# A nanobody against the proline-rich face of a cupin

## The covered surface

The surface that this nanobody covered, on a bacterial cupin, was a patch of prolines and leucines spread over strands and loops. An acidic loop bordered it, as did the target's C-terminal strand, whose backbone was available for hydrogen bonds.

Here is the target: MFDLQDKNFNTPDEQHKPGRGTVDVVKLGGFVLRRLTFQPGWRWSEDVKPTGKTETCQIPHLNIHLAGRLGVRMEDGTEKEYGQGDISLIPPGHDAWVVGNGPVVIIEQTPQSEQK

And here is the starting nanobody: QVQLQESGGGLVQPGGSLRLSCAASGFTEIIFFSYWVRQAPEKGLEWVSTIFSGGGDTYYADSVKGRFTVSRDNAKNTLYLQMNSLKPEDAAQYYCAKLTLDRGSGLRVYRGQGTQVTVSS

Backbone model:
């Protein structure tokens, strides 16, 4: 018999603050879920990009956009903007930034690495 | 058991062409997109190209745009990378990868063992 389970991002299991961003992590039912909050001015290449590494993020993302607008640019120049209610699948090879003056809030899942 | 098997690598002269294949088997989960990455000696993995499973939208790294073409044959469960106008900087171990949604573990990447591309005179 399993029980109902619940978590709240306002009381996360972990919290990290890379640059102008906050990452709230909850772990529930074997899943790891993240709520990302990015302040105006946030950009992956400025706030997250590892020193001396590739110019773009090499990790795919599944995002549920809850607030604000997030710009995404692929290396080939393709750009898209995502806003409240959008769900995005973003392949490797991108940069991203907050559009406008409001914070961006996203629920994110990134893949677990490797075959099992 | 899920498997990805790359093939088609080899030795080619600068300006030459190669076509890589990636045969897939054992996938029972949803595949969102498939992509190619490469790794040169003592370097990290570098993304090369992506193709989405649905409508087949494609994306390319700046370093290969206009020279490489990703495609698929769904009947054969095979992903392809046509590489034209090859340069010495394209020499690398090439891997295919697929982003899936697995029951019980969520998003997952599967990656093959790779095939070697060598570009030299």
């Amino acid at each position: 018999m399993f029980d109902l389970q619940d978590k709240n991002f306002n009381t996360p299991d972990e919290q990290h603050k890379p640059g102008r961003g906050t990452v709230d992590v909850v772990k529930l039912g074997g899943f790891v879920l993240r709520r990302l909050t990015f302040q105006p001015g946030w950009r992956w290449s400025e706030d997250v990009k590892p020193t001396g590494k590739t110019e773009t993020c090499q990790i795919p993302h599944l995002n549920i956009h809850l607030a604000g607008r997030l710009g995404v640019r692929m290396e080939d120049g393709t750009e898209k903007e995502y806003g409240q209610g959008d769900i995005s699948l973003i392949p490797p090879g991108h940069d991203a930034w907050v559009v406008g003056n409001g914070p961006v809030v996203i629920i994110e899942q990134t893949p677990q690495s490797e075959q099992k | 058991q899920v498997q990805l098997q790359e093939s088609g690598g080899g030795l080619v002269q600068p300006g030459g062409s190669l076509r890589l294949s990636c045969a897939a088997s054992g996938f029972t989960e949803i595949i969102f997109f498939s992509y190619w990455v490469r790794q040169a000696p003592e370097k990290g993995l570098e993304w090369v190209s992506t193709i989405f499973s649905g409508g087949g939208d494609t994306y390319y790294a700046d370093s290969v745009k206009g020279r490489f073409t990703v495609s698929r044959d769904n009947a054969k469960n095979t992903l392809y990378l046509q590489m034209n106008s090859l340069k010495p900087e394209d020499a690398a171990q090439y891997y295919c990868a697929k982003l899936t949604l697995d029951r019980g573990s969520g998003l997952r990447v599967y990656r093959g063992q790779g095939t070697q591309v060598t570009v030299s005179s």

Every structure and every effect on binding that I describe came from a computer's assessment of the interface, and none was measured. I number each chain sequentially, without an antibody scheme, and call the best design so far the baseline.

At the start, the binder's CDR1 and CDR2 loops lay over target Pro60, Leu89, Pro91 and Pro92, with framework Trp47 alongside. CDR3 followed the target's strand from Gln109 to Gln115.

## The proline patch and its rim

The first mutant, Phe32Leu with Phe33Met and Val109Ile, was predicted to gain a great deal of affinity. In CDR1, Leu32 still touched target Leu89, while Met33 kept target Pro60 and Pro91 and traded Ile90 and Pro92 for Leu89. In CDR3, Ile109 kept valine's contact with target Pro111, added Pro60 and Ser113, and paired its backbone with Gln112 and Glu114. Better nonpolar fit may have settled CDR3 against the strand, though no single edit could take the credit. All three entered the baseline.

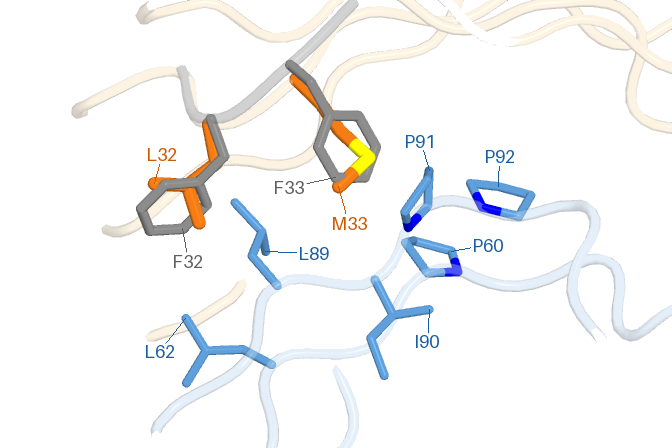
Phe33Met and Phe32Leu near target Pro60, Leu89 and Pro91, with old side chains gray, new ones orange and target residues blue. In every panel, a dashed line is a polar contact in that particular model; the discussion ignores those that don't recur across predictions.

For predicted binding, Phe52Met with Ser105Arg was very harmful. Phe52 in CDR2 had rested on target Leu89 and Pro91, and the backbone of Ser105 in CDR3 had hydrogen-bonded to target Gln109. The mutant could not be placed reliably, so it offered no contacts to explain the loss.

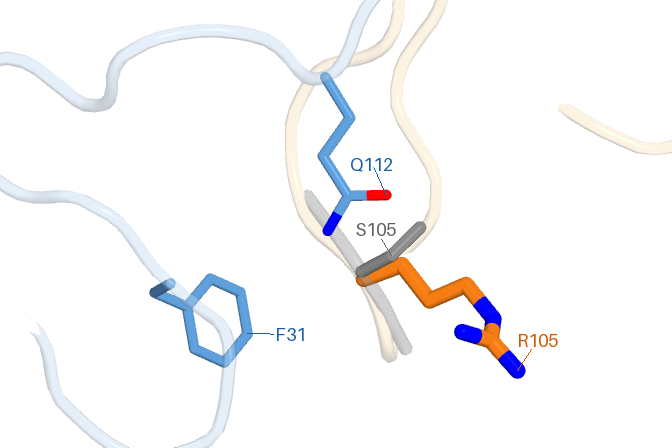
Ser105Arg near target Phe31 and Gln112, laid onto the baseline's pose.

Our model estimated that Phe52Met with Gly104Ile boosted binding. Met52 covered target Leu89 and Pro91 as phenylalanine had, and CDR3 position 104 only grazed target Phe31 before and after, so the contacts left the gain unexplained. The result did make Arg105 the likelier culprit in the previous mutant. Both edits were carried forward.

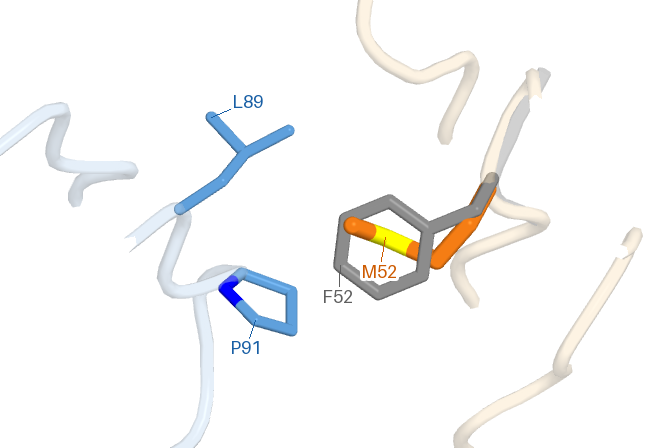
Phe52Met beside target Leu89 and Pro91.

## Where CDR3 met the strand

With Tyr35Thr, Tyr59Leu and Leu107Phe, computed affinity fell far below the baseline's. The binder's Tyr35 had covered target Pro60 and Pro92, its Tyr59 target Met74 and Pro91, and its Leu107 target Leu62, Gln109 and Pro111. No dependable pose emerged. Aromatic rings stack well on prolines, so losing the tyrosines may have mattered, as may the added bulk in CDR3.

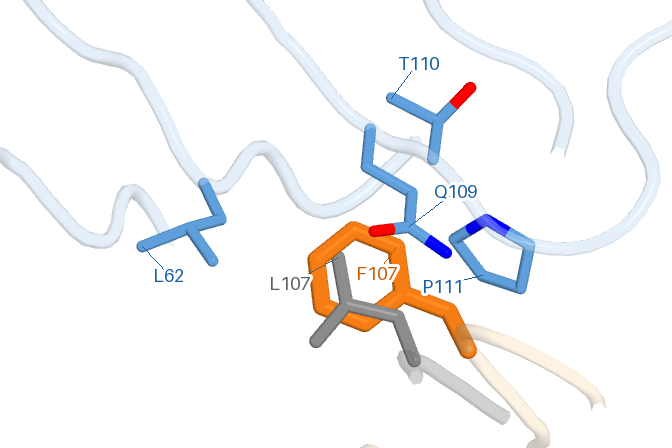
Leu107Phe among target Leu62, Gln109 and Pro111.

What happened to modelled binding with Gly106Asn, Leu107Trp and Ile109Lys was that it dropped steeply. Asn106 settled against target Phe31, and Trp107 added target His61 and Thr110. Lys109 kept the backbone pairing but lost target Pro60 and Pro111, which offer little to a charged side chain. Extra contacts nearby apparently did not compensate.

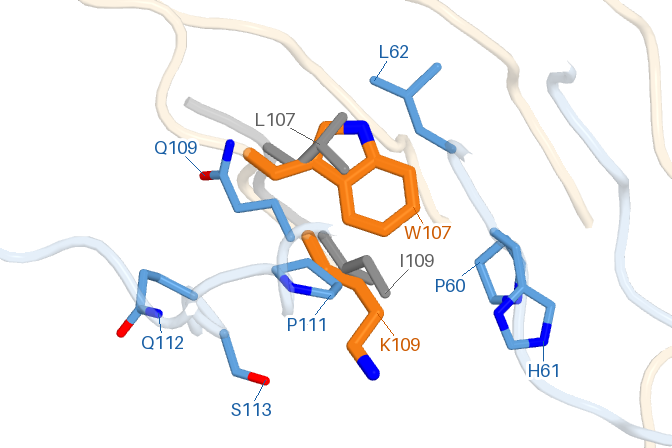
Leu107Trp and Ile109Lys with target Pro60, His61, Leu62 and Pro111.

Relative to the baseline, Met33Phe, Ser105Arg and Ile109Glu made the nanobody a far poorer predicted binder. Met33 and Ile109 had both leaned on target Pro60, and the mutant's position was uncertain. Burying glutamate against prolines would probably be costly, but the other edits were suspects too.

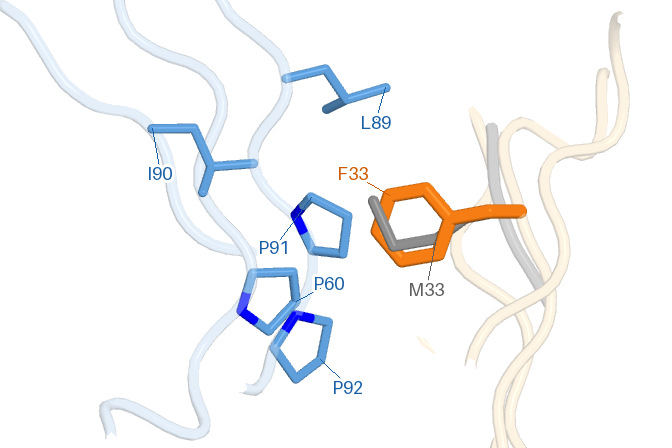
Met33Phe facing target Pro60, Leu89 and Pro91.

## Around the target's Leu89

The Met33Phe and Ser105Glu mutant was expected to lose much of its affinity. Met33 had spanned target Pro60, Leu89 and Pro91, and Ser105 had bonded to target Gln109, but now no convincing complex formed. Both charges at binder position 105 had accompanied losses, though neither had been tried alone.

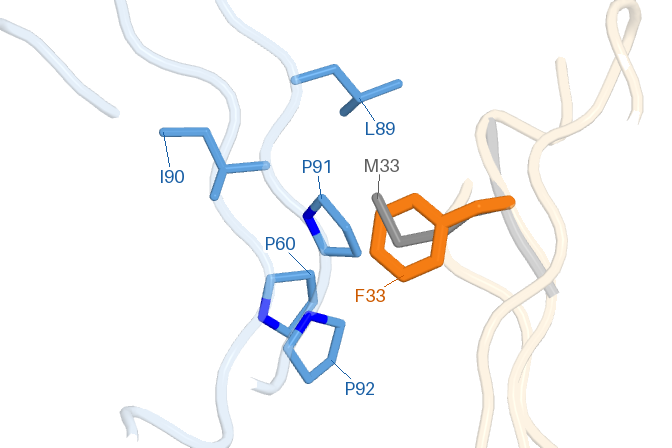
Met33Phe over target Pro60, Leu89 and Pro91, superimposed on the baseline's pose.

For computed binding, Met52Tyr with Arg108Thr was highly damaging. Tyr52 kept methionine's packing and added a hydrogen bond to the backbone of target Leu89. In CDR3, however, Arg108 had hydrogen-bonded to target Gln112 and formed a salt bridge with Glu114, whereas the short, neutral threonine held nothing consistently. The loop's bonds to target Gln109 also vanished. I suspect these losses outweighed the new bond.

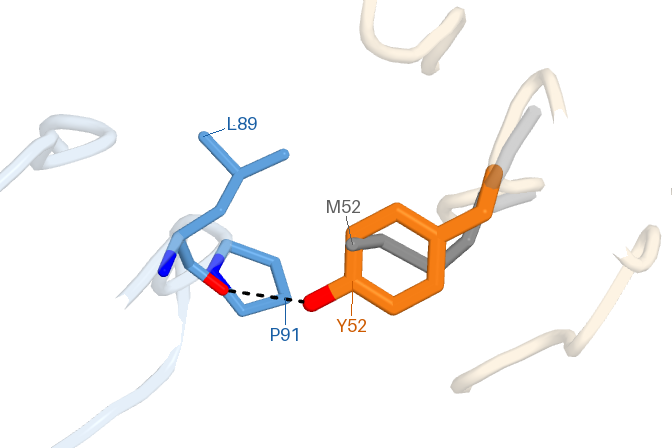
Met52Tyr against target Leu89 and Pro91.

Our model estimated that Leu32Phe, Thr50Ser and Ser105Tyr greatly diminished binding. Thr50 in CDR2 had touched target Pro91, and serine removed a methyl group there, while the other edits put rings at positions that had met target Leu89 and Gln109. Without a trustworthy pose, the cause stayed open.

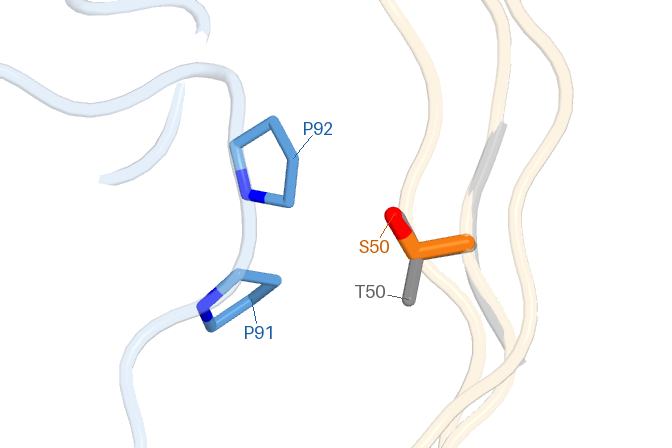
Thr50Ser near target Pro91 and Pro92, laid onto the baseline's pose.

With Leu32Phe and Leu99Ile, predicted affinity was much reduced versus the baseline. Leu32 had met target Leu89, and Leu99 in CDR3 had bridged target Pro60 and Pro111. The mutant found no clear placement. Isoleucine branches closer to the backbone and phenylalanine is larger, so shape may have mattered even among hydrophobic residues.

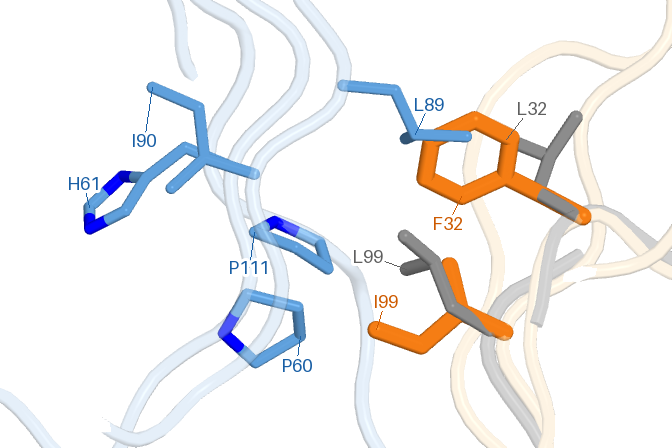
Leu99Ile and Leu32Phe near target Pro60, Leu89 and Pro111, overlaid on the baseline's pose.

## Around the target's Pro60 and Pro111

What Ser105Pro with Ile109Gln did to modelled binding was send it sharply down. Pro105 kept the backbone bond to target Gln109 and also touched Gln112. The binder's new glutamine retained the strand pairing and target Pro111 but lost target Pro60, as did binder Tyr35. A polar amide was plausibly a poor substitute for isoleucine there, though proline may also have strained the loop.

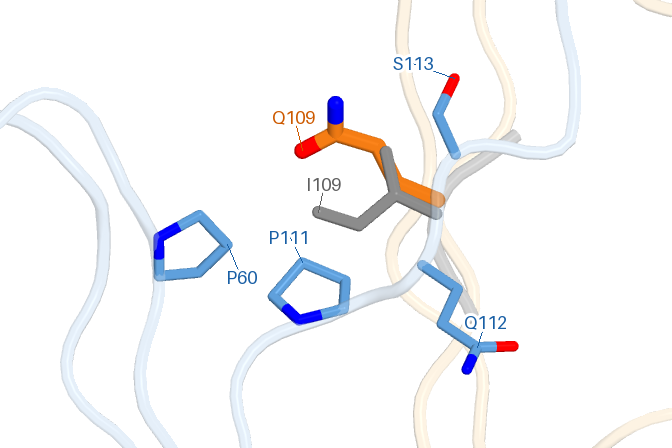
Ile109Gln near target Pro60, Pro111 and Gln112.

Compared with the baseline, Tyr35Asn and Ile109Gly made a much weaker binder in the prediction. Both original side chains had covered target Pro60, and the mutant had no well-defined pose. Presumably too little nonpolar surface remained, and glycine may have loosened the paired strand.

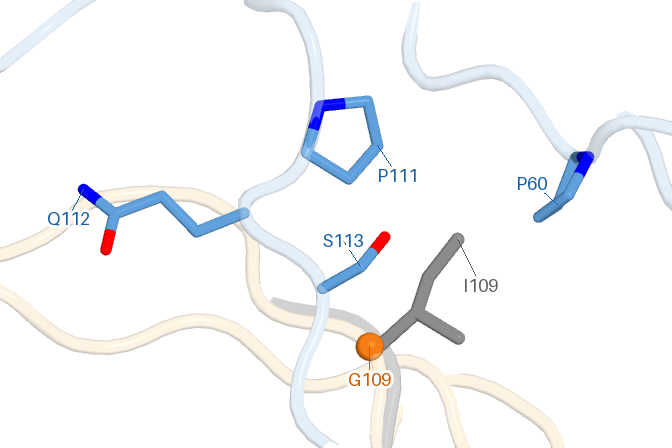
Ile109Gly near target Pro60 and Pro111, placed on the baseline's pose.

The Leu32Tyr, Tyr35Trp and Leu107His mutant was predicted to lose affinity heavily. It enlarged the CDR1 residues that had met target Leu89, Pro60 and Pro92, and put a polar ring where leucine had met target Leu62 and Pro111. Crowding or polarity could have been responsible, but the structure was too uncertain to say.

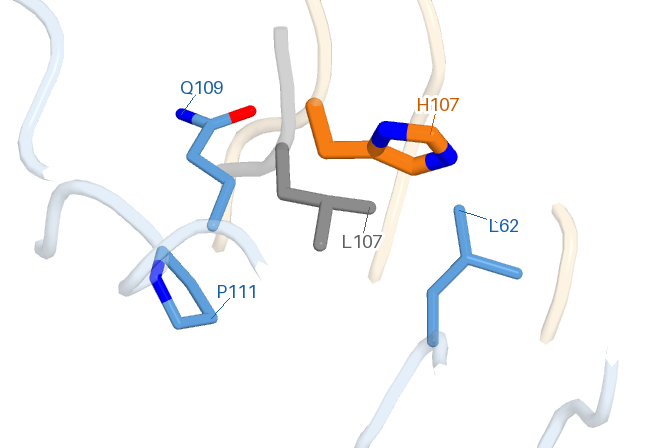
Leu107His near target Leu62, Gln109 and Pro111, laid onto the baseline's pose.

For expected binding, Met33Phe, Met52Phe and Ser105Arg were very harmful together. Rigid rings returned in place of the flexible methionines over target Leu89 and Pro91, and no reliable complex resulted. Every mutant carrying Arg105 had ended that way, so I could not single out the rings.

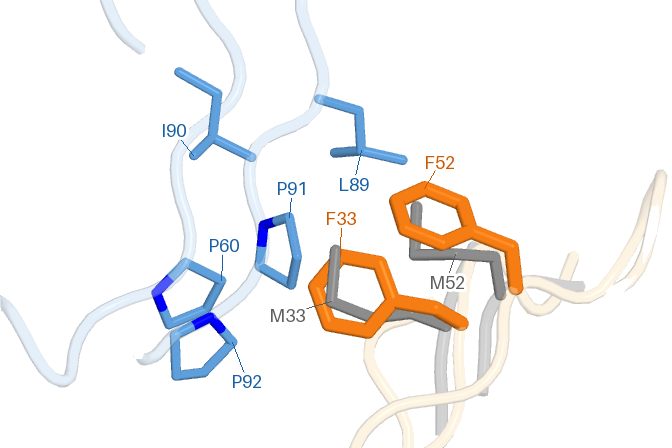
Met33Phe and Met52Phe over target Pro60, Leu89 and Pro91.

## The strand and the outer edges

Our model estimated that Thr58Tyr, Leu99Met and Arg108Leu weakened binding severely. CDR2 position 58 only brushed target Asp76 either way. Met99 kept target Pro60 but lost Pro111, and Leu108 lay against target Gln112 without arginine's hydrogen bond or its salt bridge to Glu114. The CDR3 edits therefore seemed the likelier causes.

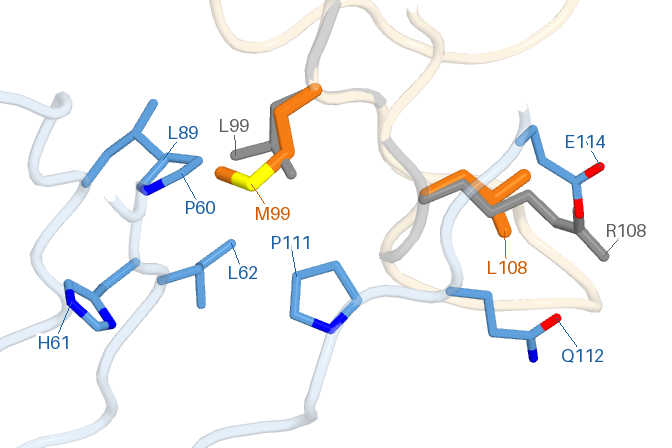
Leu99Met and Arg108Leu with target Pro60, Pro111, Gln112 and Glu114.

With Leu32Val and Gly106Gln, computed affinity ended far beneath the baseline's. Leu32 had reached target Leu89, while Gly106 had only skimmed target Phe31 and Gln109. Valine may have been too short, or CDR3 may have needed glycine's flexibility, but there was no credible pose in which to check.

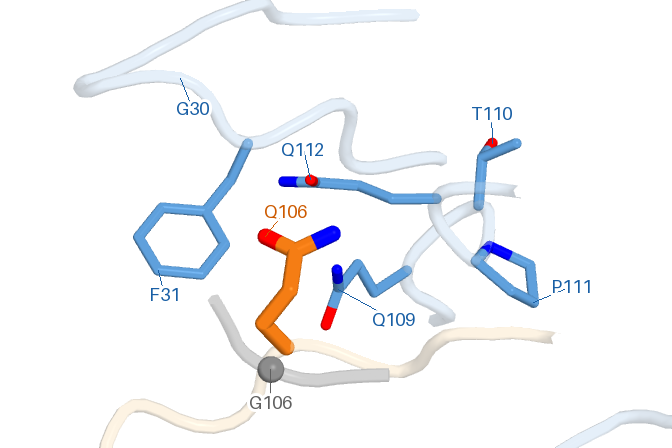
Gly106Gln near target Phe31 and Gln109, superimposed on the baseline's pose.

What happened with Tyr59Phe and Ile109Leu was that predicted binding went a long way down. Phe59 kept tyrosine's contacts with target Met74 and Pro91. Leu109 preserved the backbone pairing yet lost target Pro60 and Pro111, and binder contacts with target Gln115 and Lys116 slipped too. I infer that isoleucine's branching suited this site, although the missing tyrosine hydroxyl could have contributed.

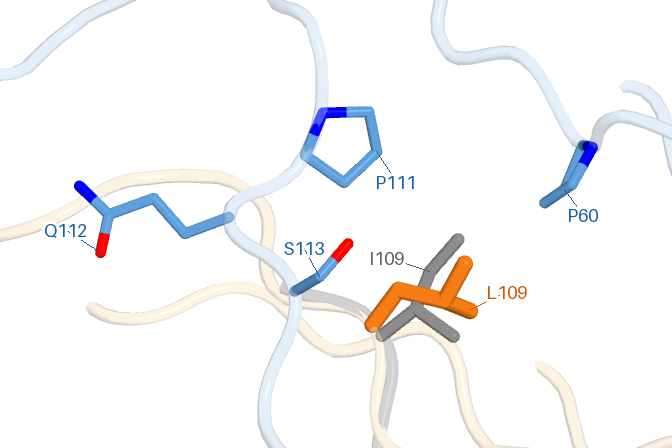
Ile109Leu beside target Pro60, Pro111 and Gln112.

## The whole interface

The best design was thus the third mutant, carrying Phe32Leu, Phe33Met, Phe52Met, Gly104Ile and Val109Ile. It was predicted to bind far better than the starting nanobody, with a confidently modelled interface.

Here is its sequence: QVQLQESGGGLVQPGGSLRLSCAASGFTEIILMSYWVRQAPEKGLEWVSTIMSGGGDTYYADSVKGRFTVSRDNAKNTLYLQMNSLKPEDAAQYYCAKLTLDRISGLRIYRGQGTQVTVSS

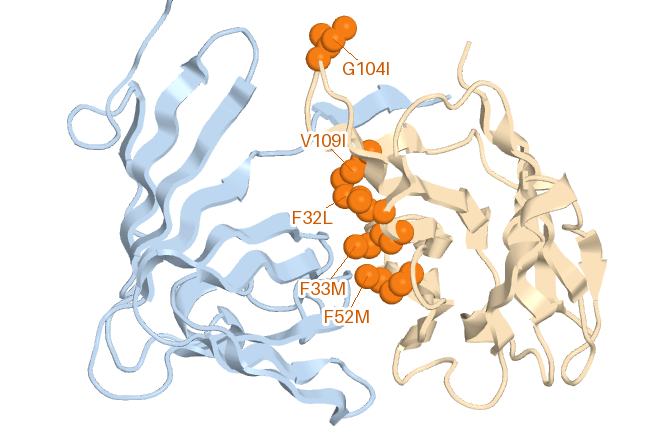
The final complex, with the target pale blue, the binder pale orange and side chains that differ from the start as orange spheres.

So what did this target want? Because edits always came in groups, each preference is an inference. Over target Leu89 and the prolines, the predictions favored nonaromatic hydrophobic side chains at binder Leu32, Met33 and Met52, supported by Thr50 and the rings of Tyr35, Trp47 and Tyr59.

In CDR3, they favored Leu99, Leu107 and Ile109 around target Pro111, with Ile109 also reaching Pro60. They favored a backbone paired with the target's terminal strand, a positive binder Arg108 facing target Glu114, and small residues at binder positions 105 and 106.

They disfavored mutants that put rings at binder position 107, replaced Tyr35 or Arg108, or gave position 109 a charge, a polar group or a different shape. An added contact or hydrogen bond was not enough when the proline packing or the salt bridge was lost.